# Working through a minibinder for a MarR family regulator

The starting design is a minibinder of 63 residues with two helices, and its predicted placement on the target is uncertain. That target is a MarR family transcriptional regulator from Actinomycetes. Nothing here is measured in a lab: structures and outcomes alike are computed predictions.

Target sequence: MAEAADRDPAPDPDPESHEGPLTIYLVKQLELAIRSFMDEALRPFRLTTFQYTALTVLQHRGRLSSAQLARRSFVRPQTMHEIVRSLEERGLIERAHAPGNRRIMEARLTREGEDLLAACAPTVQKLEDRLLHGMPDKRRSAFRQGLEDGLASLTGRHHG

Starting binder: SIMEILDKLEKKNLKAFQKAFKAAQKAEKSGDKEKFKALKKILLSLIKIDNIIQEAKVKVLAQ

Structure prediction before any mutation:
Amino acid sequence: MAEAADRDPAPDPDPESHEGPLTIYLVKQLELAIRSFMDEALRPFRLTTFQYTALTVLQHRGRLSSAQLARRSFVRPQTMHEIVRSLEERGLIERAHAPGNRRIMEARLTREGEDLLAACAPTVQKLEDRLLHGMPDKRRSAFRQGLEDGLASLTGRHHG
Amino acid sequence: SIMEILDKLEKKNLKAFQKAFKAAQKAEKSGDKEKFKALKKILLSLIKIDNIIQEAKVKVLAQ
């Protein structure tokens, strides 16, 4: 579901951007490549990229419901339910009823979950370095800005 | 293992996507509109296949 925009839209793209349709597929190709290499890199830890992302969101945000975690991890709610169950069965997260709302279960990292994220960190950093290999700092900034500009144009809002 | 099979399928799907994308670029440059249209349909199908693979990987790890 899209949120209402809170920022002015970016200027219209250059009318000569005949690569527009292929730009969309290029971004998709990069996303597919990132996820494929991340899944491979995380395999010794028995994690998919989606599971890893869920753990990092909990590490940063603390306690979240499955619905909140799904939104912040950009996965469908049903997929997040499966992820949360899998992570709980491995002892990487634990769940408890939210104070004041017994219908909501909230997840948080266990010590084992924190330790696993720490063990993954060097491996994930190597993939980040590989993705950005050959980009000077200014080009890395421009790359990020282009992605953020595209998201803002499509959603009418800034993702933080 | 099942996860190893899914990883291999994911990599094959990515290679197919890369190949179709390069072909789409060539078709666009040469003005071959029919081939370009067909290749875009192939790219969309490969995205759907990737989604299926990812859902399967999540289920395998959920046990």

Each trial mutates the parent, meaning the best design so far. Mutated residues always belong to the binder, and target residues are marked as such.

## Trial 1

E4R/E55R reverses a negative charge on each helix, at positions with no reliable contacts. Can you tell whether it compromises predicted binding?

Result: Predicted binding is intact, and the parent stays. With two arginines in place of glutamates, the binder still lacks a settled placement.

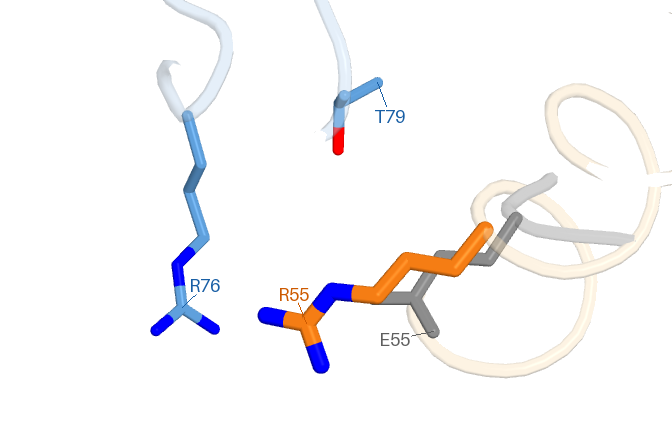
E55R with target R76 and T79, showing the old side chain in gray, the new one in orange and target residues in blue. In every panel, a dashed line is a polar contact in that particular model; some don't hold up in repeat predictions, and the text doesn't count them.

## Trial 2

S1T/E28A adds a methyl group at the binder's tip and trims a glutamate in helix 1, neither with an established partner. True or false: variant and parent are predicted to bind about equally?

Result: True, so the parent is kept. T1 finds no steady partner and A28 only grazes target E16, H18 and L22, probably too lightly to matter.

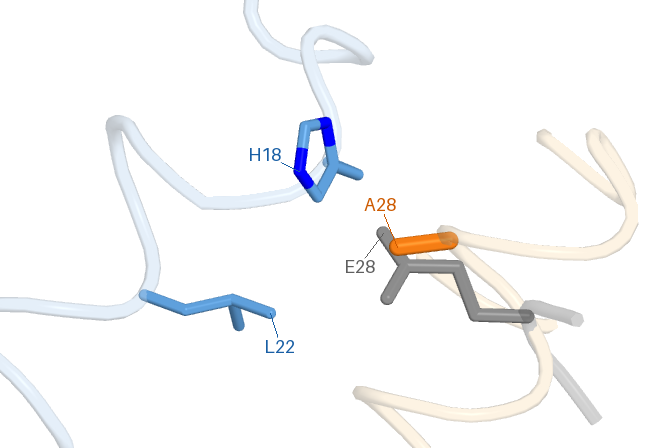
E28A with target H18 and L22.

## Trial 3

D7V/L44A removes a charge from helix 1 and shortens a leucine in helix 2, both with uncertain contacts. Should it be avoided?

Result: Not necessarily; it is predicted to be neutral, and the parent stays. V7 makes no lasting contact, and the small A44 scarcely reaches target Y25.

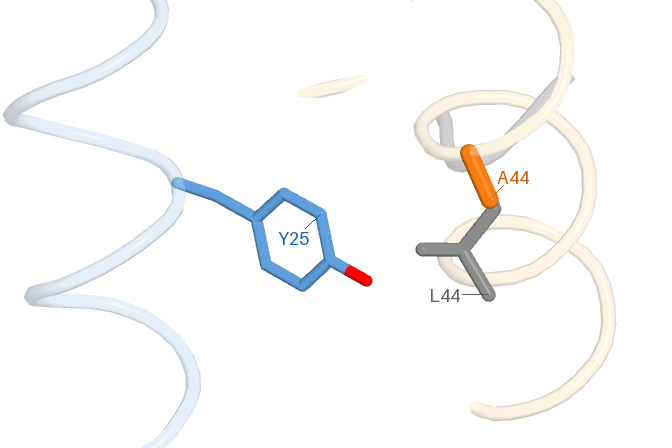
L44A with target Y25.

## Trial 4

L14H/F17L makes one hydrophobic residue of helix 1 more polar and takes the ring from another. Neither has a dependable contact yet. Is predicted binding lower or higher afterward?

Result: Neither; it is essentially the same, and the parent remains. With the placement still unresolved, this says little about what either position needs.

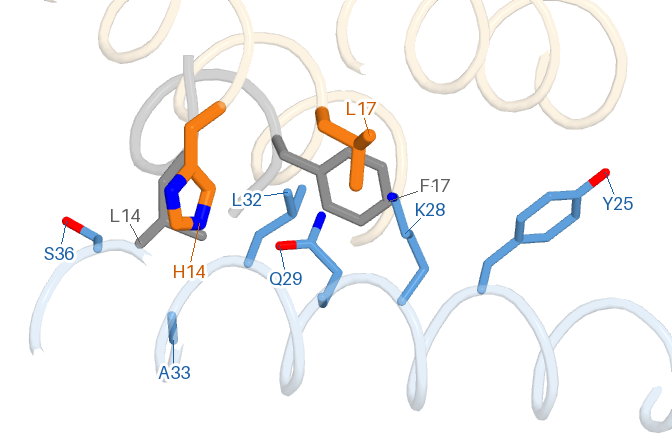
L14H/F17L with target Y25, K28, Q29, L32, A33 and S36.

## Trial 5

D50H/L61Q replaces an acid with histidine and a leucine with a polar amide, both in helix 2 and without known partners. Does it compromise predicted binding?

Result: Yes, predicted binding is compromised, and the pair is dropped. The variant has no reliable placement either, so contacts cannot explain the loss.

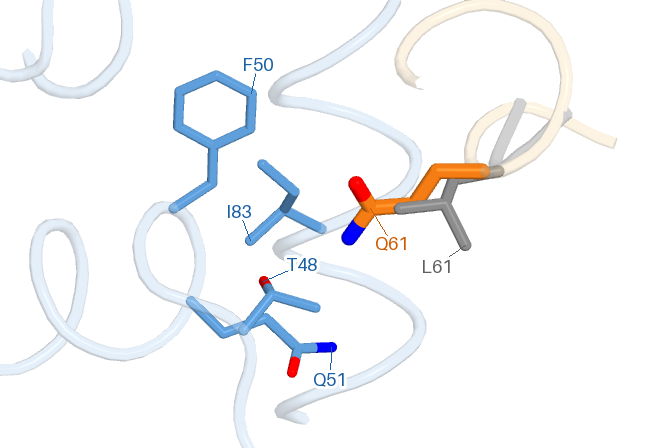
L61Q with target T48, F50, Q51 and I83, the old binder laid onto the new pose.

## Trial 6

K11E/L14M/E28Y/D50Q reverses a charge, introduces a flexible methionine and removes two acids, all where contacts are uncertain. The claim is that variant and parent bind about equally in prediction. True or false?

Result: True, about equally. The binder's position remains unclear, and nothing is carried forward.

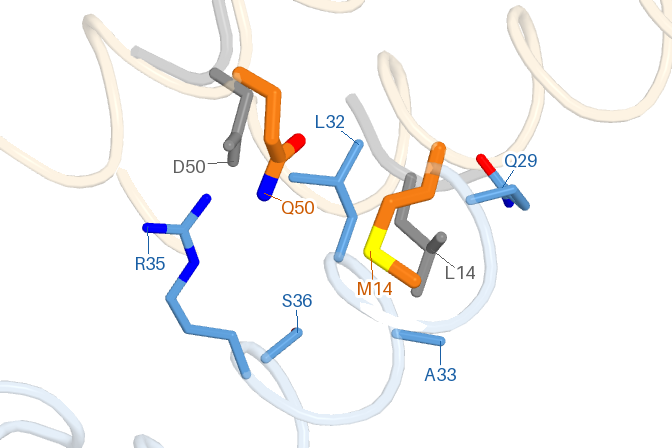
L14M/D50Q with target Q29, L32, A33, R35 and S36.

## Trial 7

E4D/V58I shortens an acid in helix 1 and enlarges a branched side chain in helix 2, neither with an assigned partner. Should this pair be avoided?

Result: Not necessarily; its computed effect is neutral. These conservative changes leave the placement in doubt, and the parent stands.

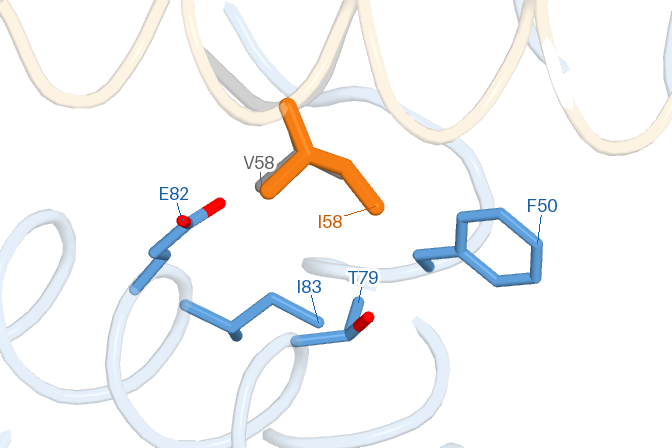
V58I with target F50, T79, E82 and I83.

## Trial 8

M3L/Q54F exchanges hydrophobic residues in helix 1 and replaces an amide with an aromatic ring in helix 2. The old contacts are uncertain. Is modelled binding lower or higher?

Result: Lower, so the parent is retained. Without a trustworthy arrangement of the chains, the cause remains open.

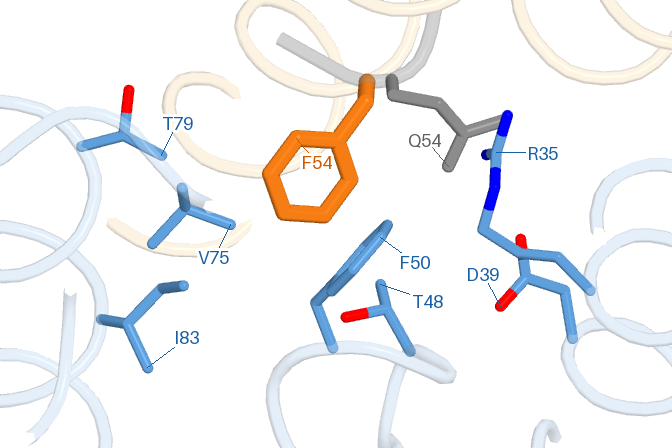
Q54F with target R35, D39, T48, F50 and T79.

## Trial 9

L44N/L61Y replaces two leucines of helix 2, neither with a defined contact, with a small amide and a tyrosine. Can you tell whether it compromises predicted binding?

Result: It doesn't; predicted binding is far stronger, and this variant becomes the parent. The binder now has a defined seat. N44 lies against target Y25 and hydrogen bonds to it, while Y61 rests on target R46, L47, T48 and Q51. A directional bond and a broad ring, far apart along one helix, plausibly fix its position, though their contributions cannot be separated here.

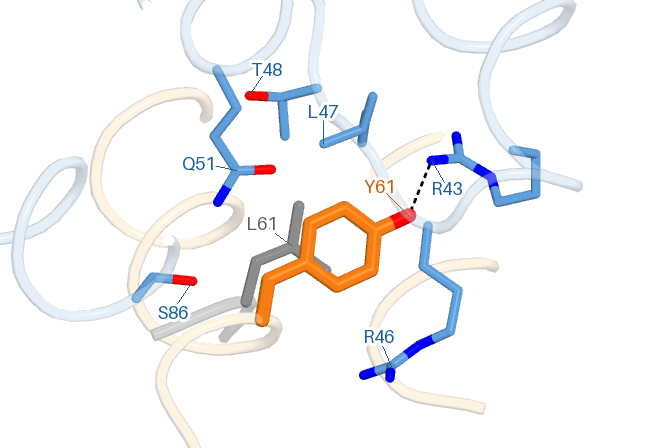
L61Y with target R46, L47, T48 and Q51.

## Trial 10

F17S/K57N alters both helices. F17 nestles against target Y25, K28, Q29 and L32, while K57 forms a salt bridge with target D39 near the like charge of target R43. True or false: variant and parent are predicted to bind about equally?

Result: False; the variant is predicted to bind far worse and is discarded. Its placement becomes uncertain. Serine cannot fill the space of a ring, and asparagine cannot form a salt bridge, so either loss could be responsible.

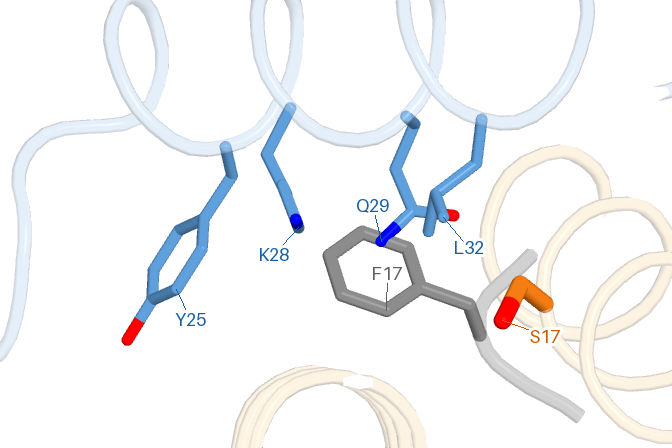
F17S with target Y25, K28, Q29 and L32.

## Trial 11

D7L/D50P/Q54L/E55P changes one residue in helix 1 and three in helix 2. D7 forms a salt bridge with target R43, and E55 with target R76. D50 pairs with target K28 and R35, touches target L32 and lies near target E31, while Q54 leans on target R35 and F50. Should this set be avoided?

Result: Yes, predicted binding drops sharply, and the parent stays. The binder loses its defined seat. Prolines lack the backbone hydrogen a helix relies on and may distort helix 2, but the lost salt bridges could also matter.

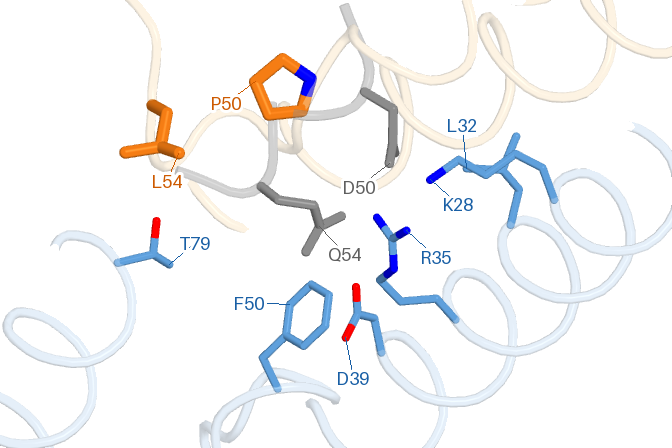
D50P/Q54L with target K28, L32, R35 and F50, the variant laid onto the earlier design's pose.

## Trial 12

Q25E/E28Y adds an acid at one position of helix 1 and replaces a nearby acid with a ring. Q25 brushes target L22, and E28 rests against it. Is predicted binding lower or higher?

Result: Higher, and both mutations join the parent. E25 still only brushes target L22, while Y28 lies against it. Tyrosine may suit that hydrophobic neighbor better than glutamate does, although its effect is not isolated. E28Y is also in the neutral set of trial 6, where the binder has no settled position.

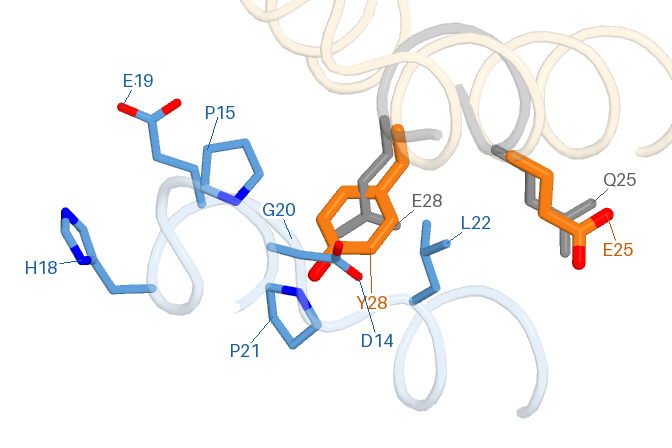
Q25E/E28Y with target H18, E19, G20, P21 and L22.

## Trial 13

K40L/N44L puts leucines on successive turns of helix 2. Both old residues touch target Y25, and N44 also hydrogen bonds to it. Does the pair compromise predicted binding?

Result: Yes, predicted binding suffers, and the parent is kept. Both leucines touch target Y25, and binder F36 gains contact with target P21, but the hydrogen bond is gone. Extra hydrophobic surface apparently fails to make up for it.

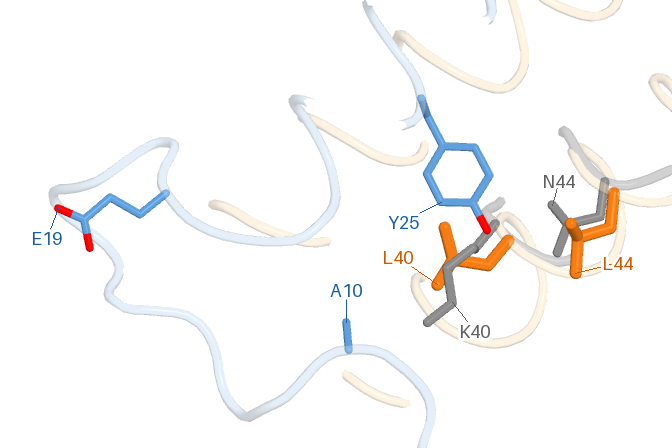
K40L/N44L with target A10, E19 and Y25.

## Trial 14

E4R/K40L changes a glutamate that skims target R43 and the lysine lying on target Y25. The claim is that predicted binding stays about equal. True or false?

Result: True, and the parent remains. R4 has no steady partner, L40 keeps the contact with target Y25, and binder F21 loses touch with target Q29. Since K40L is tolerated here, N44L is the likelier cause of the loss in trial 13.

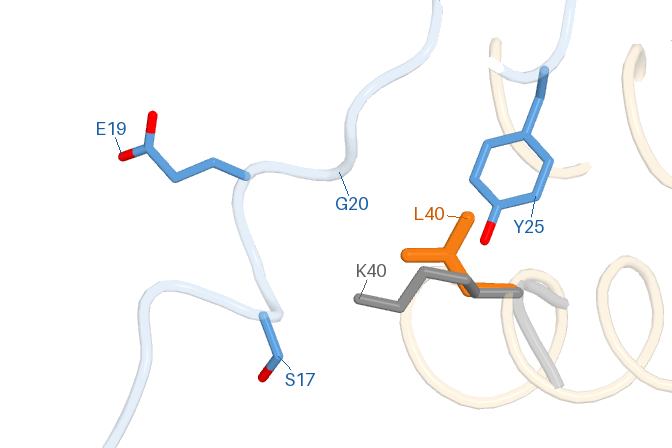
K40L with target S17, E19, G20 and Y25.

## Trial 15

D7I/F17A places two aliphatic residues in helix 1. In the parent, D7 forms a salt bridge with target R43, and F17 sits against target K28, Q29 and L32. Should it be avoided?

Result: Yes, computed binding falls steeply, and the variant is set aside. Its placement is no longer reliable. Each mutation echoes an earlier large loss, suggesting that the ring, the acid or both anchor helix 1, but neither is tested alone.

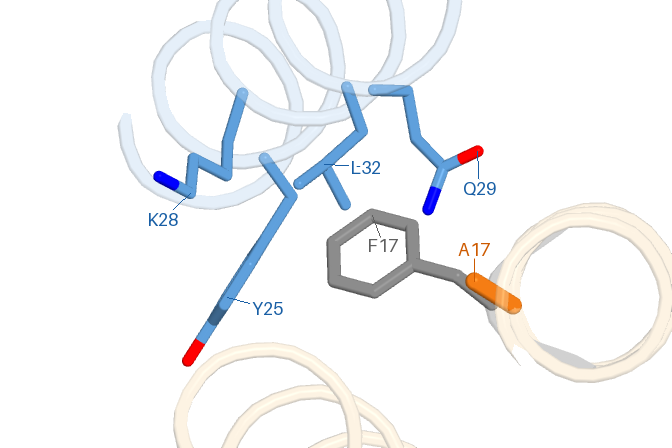
F17A with target Y25, K28, Q29 and L32.

## Trial 16

Q54E/V58I adds a charge and a little bulk to helix 2. Q54 contacts target R35 and F50, and V58 contacts target E82 and I83. Is modelled binding lower or higher?

Result: Higher, making this the parent. Both positions keep their partners. E54 may benefit from the positive charge of target R35 despite lying near the negative target D39, and I58 may fill its space more fully. The contacts do not settle which matters.

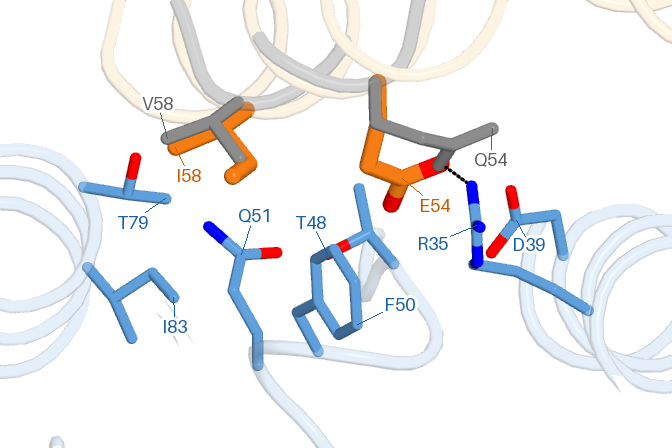
Q54E/V58I with target R35, D39, F50 and I83.

## Trial 17

E4D/Q18M/K37E/A62S spans both helices. E4 skims target R43, Q18 touches target Q29, K37 has no steady partner, and A62 rests on target S86. Can you tell whether the set compromises predicted binding?

Result: It doesn't; it strengthens predicted binding, and all four are carried forward. D4 forms a salt bridge with target R43, which also gains a hydrogen bond from binder S1. M18 stays on target Q29, E37 remains unpartnered, and S62 lightly touches target S86 and E89. The bonds around target R43 offer a plausible reason, though no single mutation can take the credit.

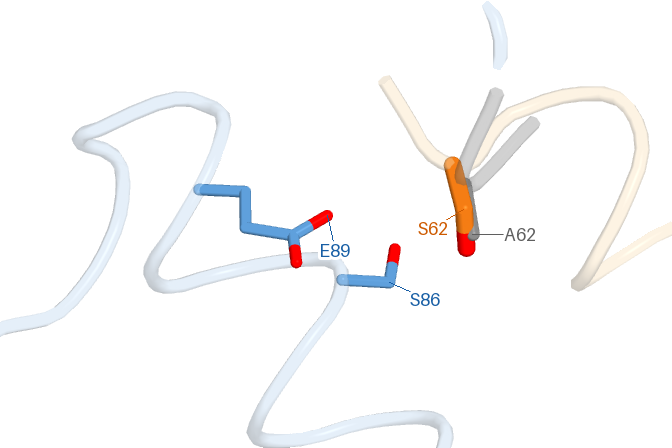
A62S with target S86 and E89.

## Trial 18

F36Y/D50A adds a hydroxyl and removes an acid in helix 2. F36 lies on target P21 and L22, while D50 touches target L32 and forms a salt bridge with target R35. True or false: variant and parent are predicted to bind about equally?

Result: False; the variant is predicted to bind better and becomes the parent. Y36 stays on target L22, and A50 hydrogen bonds through its backbone to target R35. Binder N51 also bonds to that arginine, binder E54 bonds to the backbone of target T49, and binder I47 meets target Y25, while binder K11 loses its hydrogen bond to target S36. Small, helix-friendly alanine may let helix 2 settle more snugly, though Y36 could contribute too.

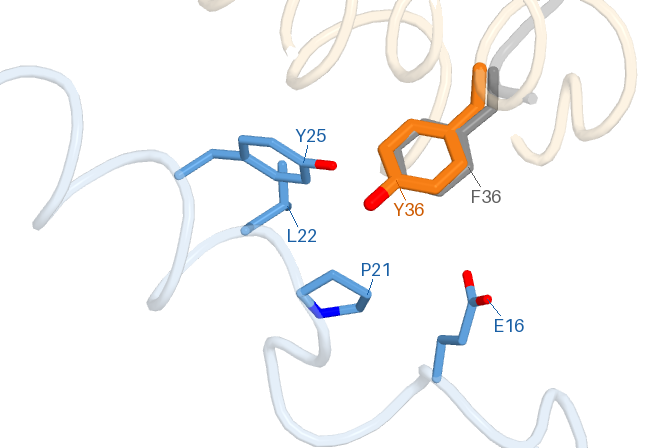
F36Y with target E16, P21, L22 and Y25.

## Trial 19

D4T/F17W removes a charge and enlarges a ring in helix 1. D4 forms a salt bridge with target R43, and F17 contacts target K28, Q29 and L32. Should the pair be avoided?

Result: Yes, predicted binding drops, and the parent stands. T4 makes only a hydrogen bond to target R43. W17 keeps the old partners, reaches target Y25 and hydrogen bonds to target Q29, but binder S1, E10 and F21 lose contacts with target R43, D39 and Q29, respectively. The larger ring may displace helix 1, or the missing charge may loosen its tip.

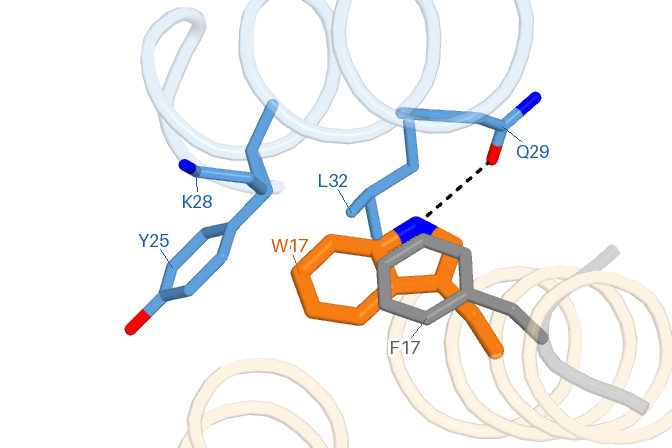
F17W with target Y25, K28, Q29 and L32.

## The final design

The best design is the variant from trial 18, which has a confidently modelled interface and is predicted to bind far better than the start. It carries E4D/Q18M/Q25E/E28Y/F36Y/K37E/L44N/D50A/Q54E/V58I/L61Y/A62S.

Final binder: SIMDILDKLEKKNLKAFMKAFKAAEKAYKSGDKEKYEALKKILNSLIKIANIIEEAKIKVYSQ

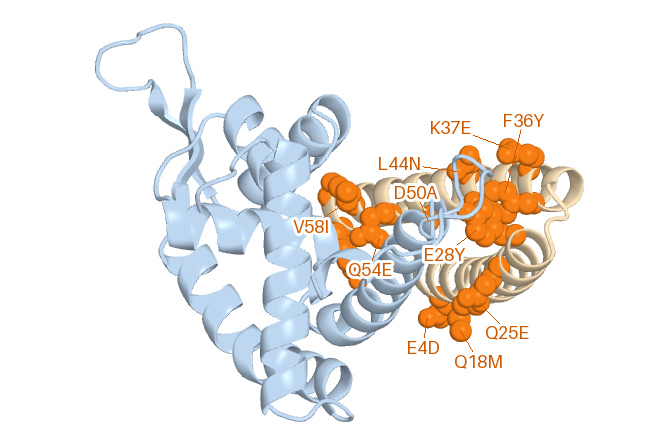
The whole final complex, with the target in pale blue, the binder in pale orange and side chains that differ from the start as orange spheres.

## What this target wants

Because mutations come in groups, preferences at single positions are inferences. On binder helix 1, the predictions favor acids at 4 and 7 facing target R43, and lysine at 11 facing target E40. They also favor a hydrophobic strip of L14, F17, M18 and F21 along the target helix spanning L22 to A33, with phenylalanine the preferred size at 17.

On helix 2, they favor a hydrogen-bonding asparagine at 44 against target Y25 and tyrosine at 61 against the target loop from R46 to T48, the pair that brings the largest predicted gain. Between these, they favor a small residue at 50, polar N51 and acidic E54 beside target R35, lysine at 57 for target D39, and isoleucine at 58 against target E82 and I83.

The predictions disfavor combinations that shrink or enlarge binder F17, strip the acids paired with target R43, remove the charge of binder K57, return position 44 to leucine, or put prolines into helix 2.